Student: What is the target, and where does the binder sit?

Tutor: It is a DUF1659 domain-containing protein from Turicibacter, possibly just one domain. The site spans a helix, neighboring strands and loops.

Student: The target sequence is: MQDIYDRKLSIYLTAGQDDEGKDIVKAKSFSNVRLDTTDEELSQFAEKYVALSSGTHTKSVVADYRML

The starting minibinder, of 81 residues, is: MSEKEFRRIKRRFRRLVRKARRLLKKASKKDKAKIANYQAFIDAADLIERPFEPKNNIKTFLDAVGGKDPYFNPKKLKDLQ

Predicted starting complex, target first:
Amino acid sequence: MQDIYDRKLSIYLTAGQDDEGKDIVKAKSFSNVRLDTTDEELSQFAEKYVALSSGTHTKSVVADYRML
Amino acid sequence: MSEKEFRRIKRRFRRLVRKARRLLKKASKKDKAKIANYQAFIDAADLIERPFEPKNNIKTFLDAVGGKDPYFNPKKLKDLQ
Repeated sequence: MQDIYDRKLSIYLTAGQDDEGKDIVKAKSFSNVRLDTTDEELSQFAEKYVALSSGTHTKSVVADYRML
Repeated sequence: MSEKEFRRIKRRFRRLVRKARRLLKKASKKDKAKIANYQAFIDAADLIERPFEPKNNIKTFLDAVGGKDPYFNPKKLKDLQ
């Protein structure tokens, strides 16, 4: 945790399917997430963002970029 | 972004949140969709100032509300303009 220099939240949504029946997926990303942010705070934000969106929430992902 | 641009964006954001709070207070209690939509917006807005570095993420959120995000549905907040 101490060497993380960036954190990004990505909210994945689907809106329909392609010709092969696969979900069409788009992501909305928010960078520069504070490192003291909890998973619950991020889940709550994603839930509210999804409530204002079209399509179906499939997942949310947190990416931490760590210094080696 | 510049500090001047950020101050302008933050003022617009806070003005929009105040309007949303007023619209929620005036909403008919029978209009459950409007209540849920504006409450979700207010909750998201309160959260974006706490867990995020605010400069870019406030602009990203405002752009979505303004119709620049293909999955964000601005019609759920139509009275915000």

How should I read the outcomes?

Tutor: Each candidate edits the binder and is compared with the running best, initially this starting design. Structures and binding effects alike are computed, with no experimental test.

Student: What does L77K do?

Tutor: L77, in helix 4, rests against target L52. The edit is predicted to destabilize the complex greatly. No reliable pose emerges; a charged lysine probably suits that hydrophobic contact poorly.

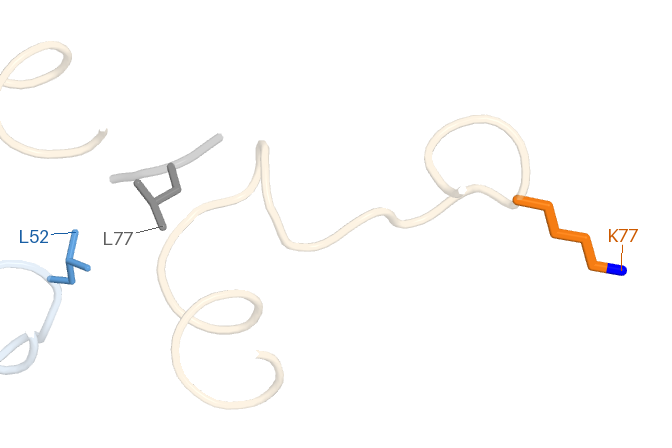
L77K is overlaid on the earlier pose near target L52, with the old side chain gray, the new one orange and the target blue. Each close-up shows one of several predicted models, with close polar atoms joined by dashes; the text goes by what most predictions agree on, which may be fewer bonds.

Student: And F52Q?

Tutor: The binder's loop residue F52 nestles against target F30, V33 and F45. Glutamine is expected to reduce affinity. Its placement is uncertain, but a polar amide likely replaces the ring poorly among these nonpolar residues.

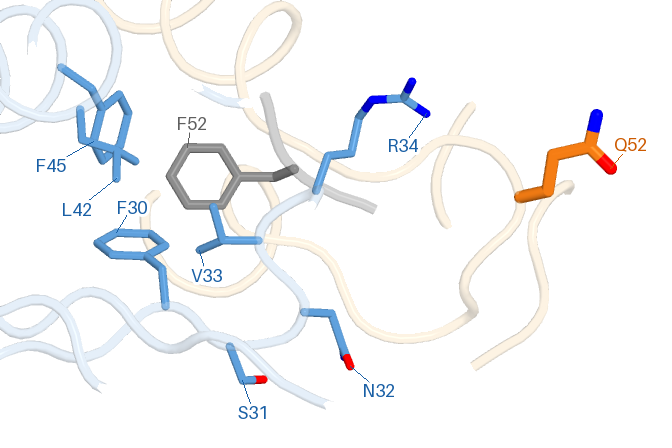
F52Q is overlaid on the earlier pose near target F30, V33 and F45.

Student: What about F52Y with F72D?

Tutor: F52 meets that same patch, while F72, in another binder loop, touches target Y49 and L52. The pair is expected to hurt badly, and leaves no dependable pose. Both edits add polarity at hydrophobic contacts, so either could be responsible.

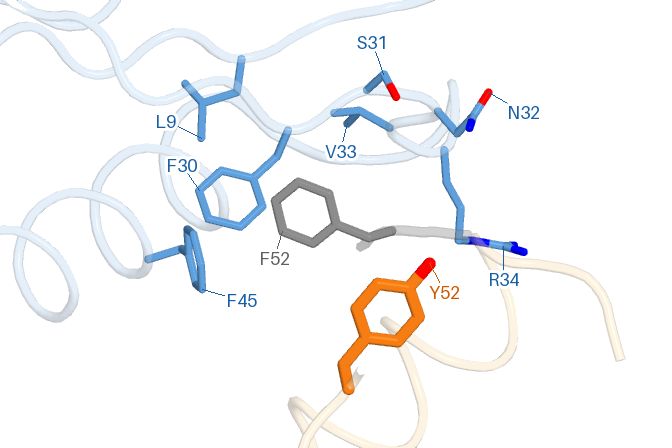
F52Y is overlaid on the earlier pose near target L9, F30, V33 and F45.

Student: Suppose F72D comes with F61V instead?

Tutor: F61, in helix 3, leans on target Y49, as F72 does. Strong destabilization of the complex is predicted, with the geometry unresolved. Losing both rings may leave target Y49 poorly covered, though neither edit is isolated.

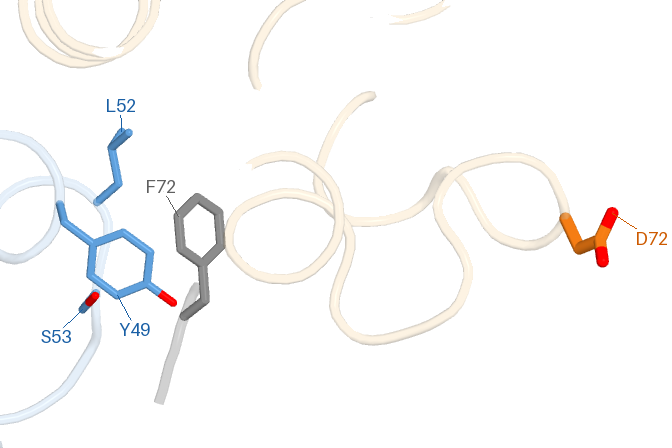
F72D is overlaid on the earlier pose near target Y49, L52 and S53.

Student: How do A44Y and D69W fare?

Tutor: A44, in helix 2, touches target F45. The binder's loop residue D69 makes a salt bridge with target K28 and a hydrogen bond to target Y49. This candidate is expected to reduce affinity. Its contacts are unclear; crowding by tyrosine or loss of aspartate's polar bonds could explain it.

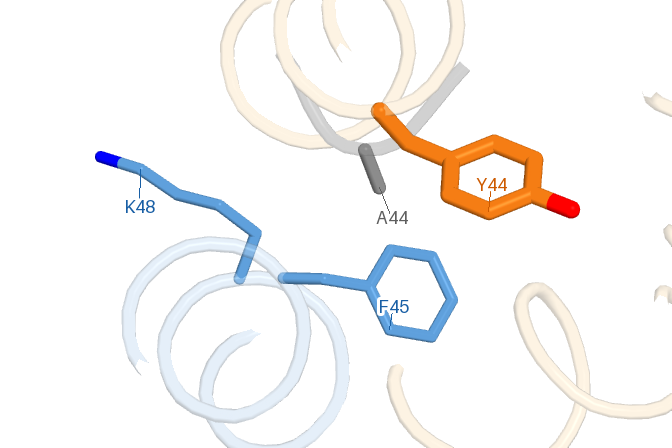
A44Y is overlaid on the earlier pose near target F45 and K48.

Student: What happens with D43L?

Tutor: D43, in helix 2, forms a salt bridge with target K48. Leucine is predicted to destabilize the complex. It still touches that lysine but cannot pair with its charge, and a new salt bridge from binder R50 to target E41 apparently fails to compensate.

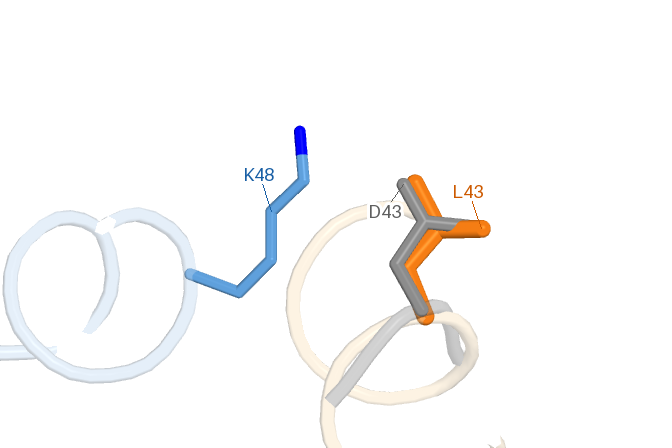
D43L is shown beside target K48.

Student: And F52E?

Tutor: This replaces the ring lying against target F30, V33 and F45. It is expected to reduce affinity sharply. No pose is trustworthy, but burying a charge plausibly costs even more than burying neutral glutamine.

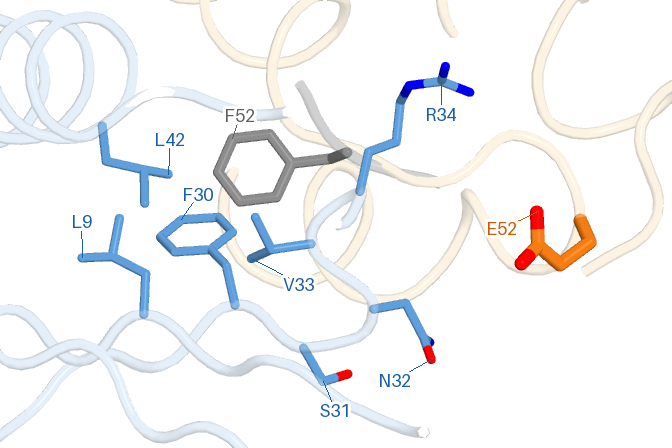
F52E is overlaid on the earlier pose near target F30, V33 and L42.

Student: What does N37Y do?

Tutor: N37, in helix 2, only grazes target A51 and L52. Tyrosine is expected to hurt. The binder cannot be placed reliably, and such faint original contacts do not explain why.

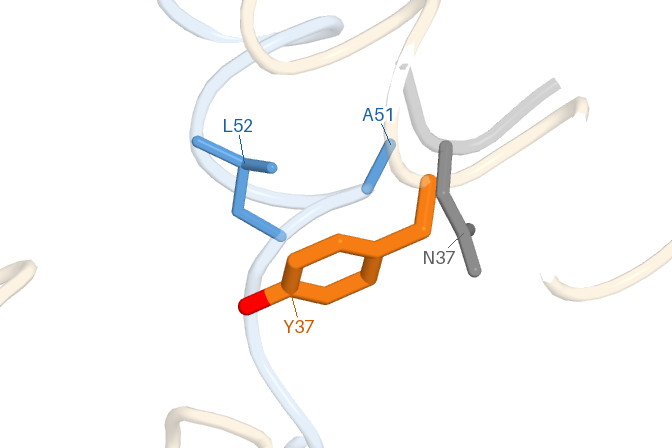
N37Y is shown near target A51 and L52.

Student: How about A40W with Y71W?

Tutor: A40, in helix 2, touches target L52. The binder's loop residue Y71 lies against target L13, A15 and K26 and shares a backbone hydrogen bond with target S54. Together the edits are predicted to destabilize the complex severely. No clear pose results; either tryptophan may be too bulky.

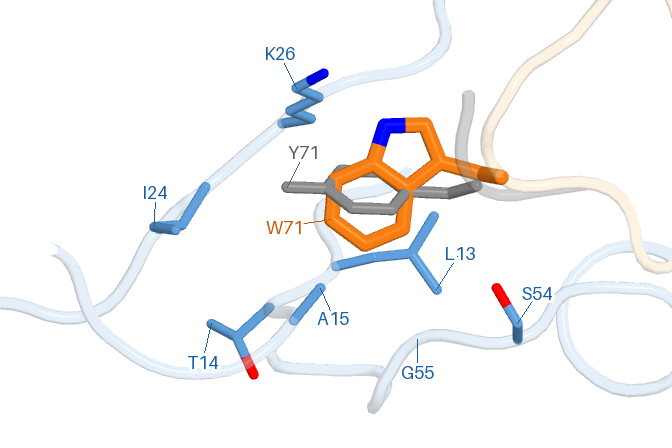
Y71W is shown near target L13, A15, K26 and S54.

Student: And A44L with L47V?

Tutor: Both sit in helix 2 against target F45, with L47 also reaching target Q44. Reduced affinity is expected, and the arrangement is uncertain. Leucine may crowd alanine's space, or the shorter, less helix-friendly valine may lose contact.

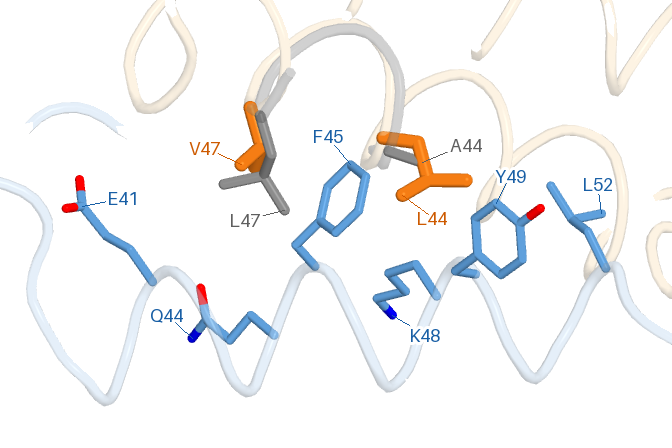
A44L and L47V are shown near target Q44, F45 and K48.

Student: What about P51S with Y71D?

Tutor: P51, ending helix 2, hydrogen-bonds through its backbone to target R34 and T37; Y71 meets target L13, A15, K26 and S54. The pair is predicted to stabilize the complex greatly and becomes the running best.

Binder S51 keeps proline's contacts. Binder D71 gives up target L13 and A15, retains K26 and adds a hydrogen bond to S54. Elsewhere, binder L47 and F52 gain target E41 and L42, respectively, while binder N57, F61 and N73 lose packing against target F30, Y49 and S53. Serine may relax the helix end, or aspartate may suit the nearby lysine; the credit cannot be divided.

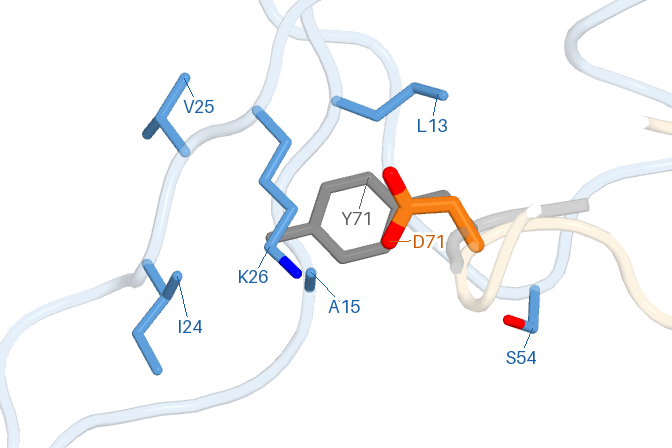
Y71D is shown near target L13, A15, K26 and S54.

Student: From there, what does I48L do?

Tutor: I48, in helix 2, contacts target F30 and F45. Predicted affinity is essentially unchanged, so isoleucine stays. Leucine keeps both contacts, and binder N57 and F61 regain target F30 and Y49. Either hydrophobic shape seems to fit.

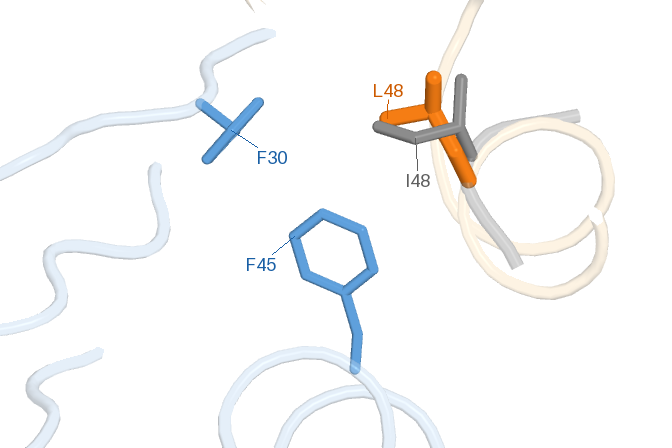
I48L is shown beside target F30 and F45.

Student: And A40E?

Tutor: In the running best, A40 touches target K48 and L52. Glutamate is expected to hurt. It gains a salt bridge with target K48 and reaches A51, but among other shifts, binder A64 loses target Y49, and binder D71 loses target K26 and a hydrogen bond to S54. The longer side chain may nudge the binder out of position.

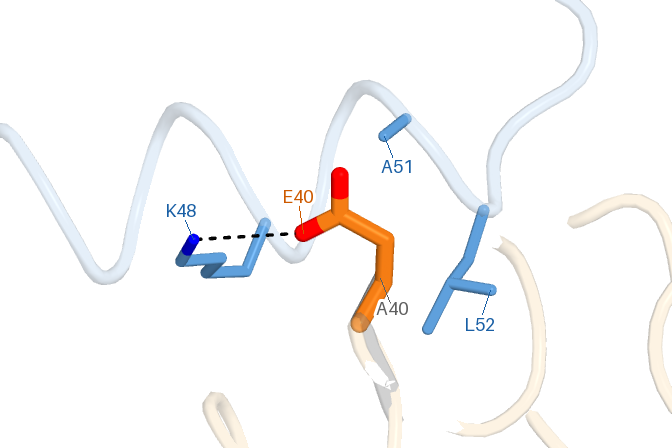
A40E is shown near target K48, A51 and L52.

Student: How does F52L fare?

Tutor: F52 now contacts target F30, V33, L42 and F45. The edit is predicted to destabilize the complex. Leucine keeps all but L42, and despite some gains elsewhere, salt bridges from binder E53 and D69 to target R34 and K28 disappear. The smaller side chain probably fills this patch less completely.

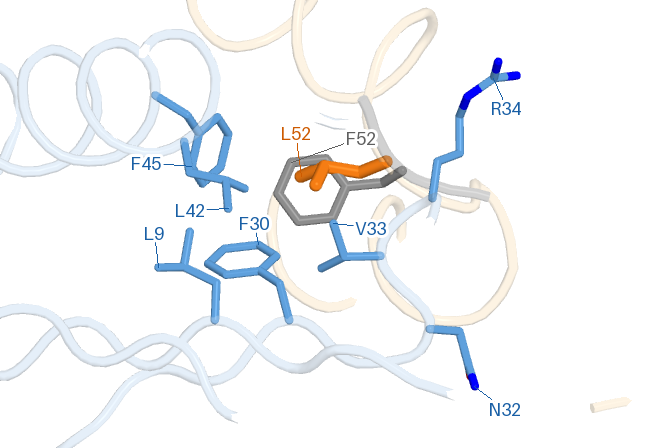
F52L is shown near target F30, V33, L42 and F45.

Student: What happens with D71H?

Tutor: D71 touches target K26 and hydrogen-bonds to target S54. Histidine is expected to enhance affinity, and joins P51S in the running best. It keeps target K26 and the backbone pairing with S54, while resting on target L13 and hydrogen-bonding to its backbone. Binder N73 regains target S53, though binder D69 loses its salt bridge. A compact polar ring likely suits this strand by offering both packing and a hydrogen bond.

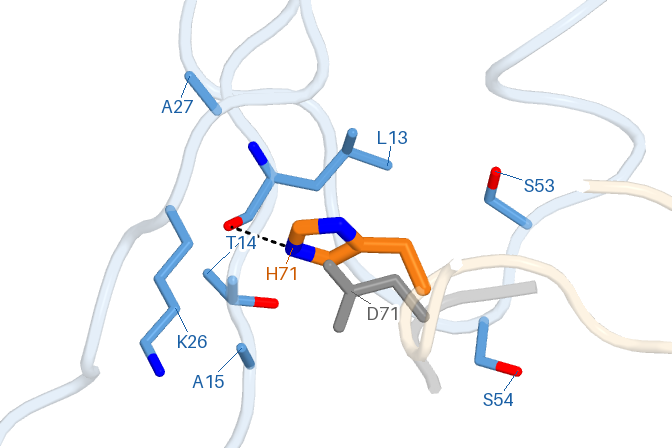
D71H is shown near target L13, K26 and S54.

Student: And F52L together with N73Q?

Tutor: F52 covers its hydrophobic patch. The binder's loop residue N73 pairs with the backbone of target L52 and touches target S53 and S54. This candidate is expected to reduce affinity. Glutamine preserves those contacts, whereas leucine again misses target L42, and binder I48 loses target F30. F52L is the likelier cause, given its earlier result alone.

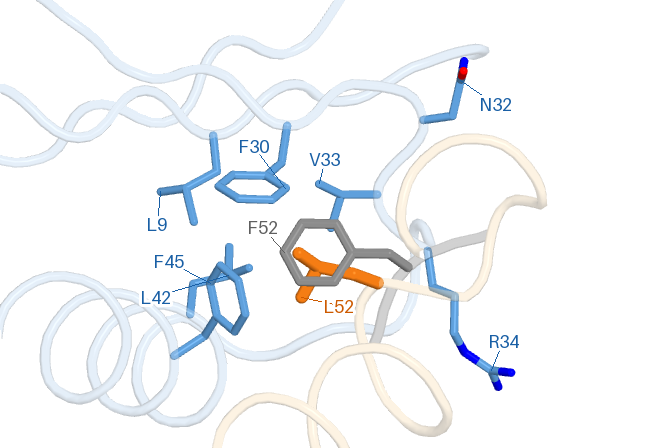
F52L is shown among target F30, V33, L42 and F45.

Student: What about K75S?

Tutor: K75, in helix 4, has no lasting contact with the target. The edit is expected to make little difference and is not carried forward. Serine makes no consistent contact either, which probably explains it.

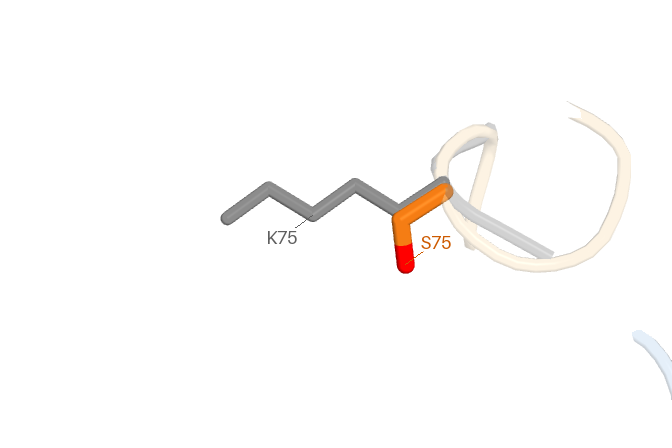
K75S is shown with no target residue close enough to draw.

Student: Which design is best overall?

Tutor: The one carrying P51S and Y71H, which is predicted to stabilize the complex greatly relative to the start. Its sequence is: MSEKEFRRIKRRFRRLVRKARRLLKKASKKDKAKIANYQAFIDAADLIERSFEPKNNIKTFLDAVGGKDPHFNPKKLKDLQ

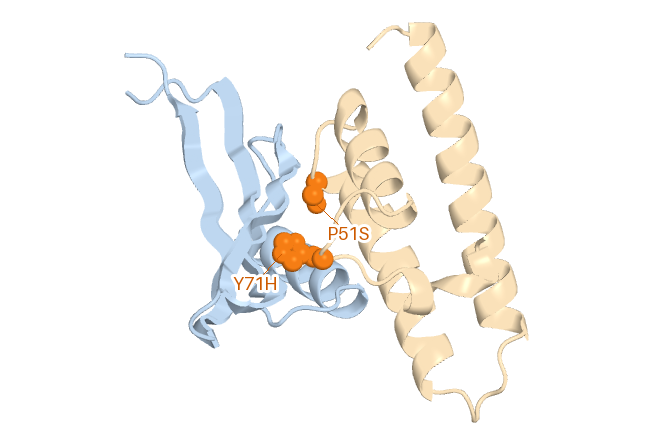
The final complex shows the target in pale blue and the binder in pale orange, with P51S and Y71H as orange spheres.

Student: So what does this target want from a binder?

Tutor: The predictions favor a hydrophobic center: phenylalanine at binder position 52 against target F30, V33, L42 and F45, isoleucine or leucine at 48, and binder F72 and L77 around target L52. Small residues at binder 40 and 44, with L47 alongside, appear to suit the target helix, although the evidence for 44, 47 and 72 comes only from paired edits.

Around that center, they favor binder D43 paired with target K48, and histidine at 71 reaching target L13. Binder S51, E53, H71 and N73 supply backbone hydrogen bonds, though serine's own benefit is never isolated. They disfavor charge at binder 52 or 77, a polar or smaller replacement for F52, and added bulk at 37 or 40, even when glutamate at 40 brings a new salt bridge.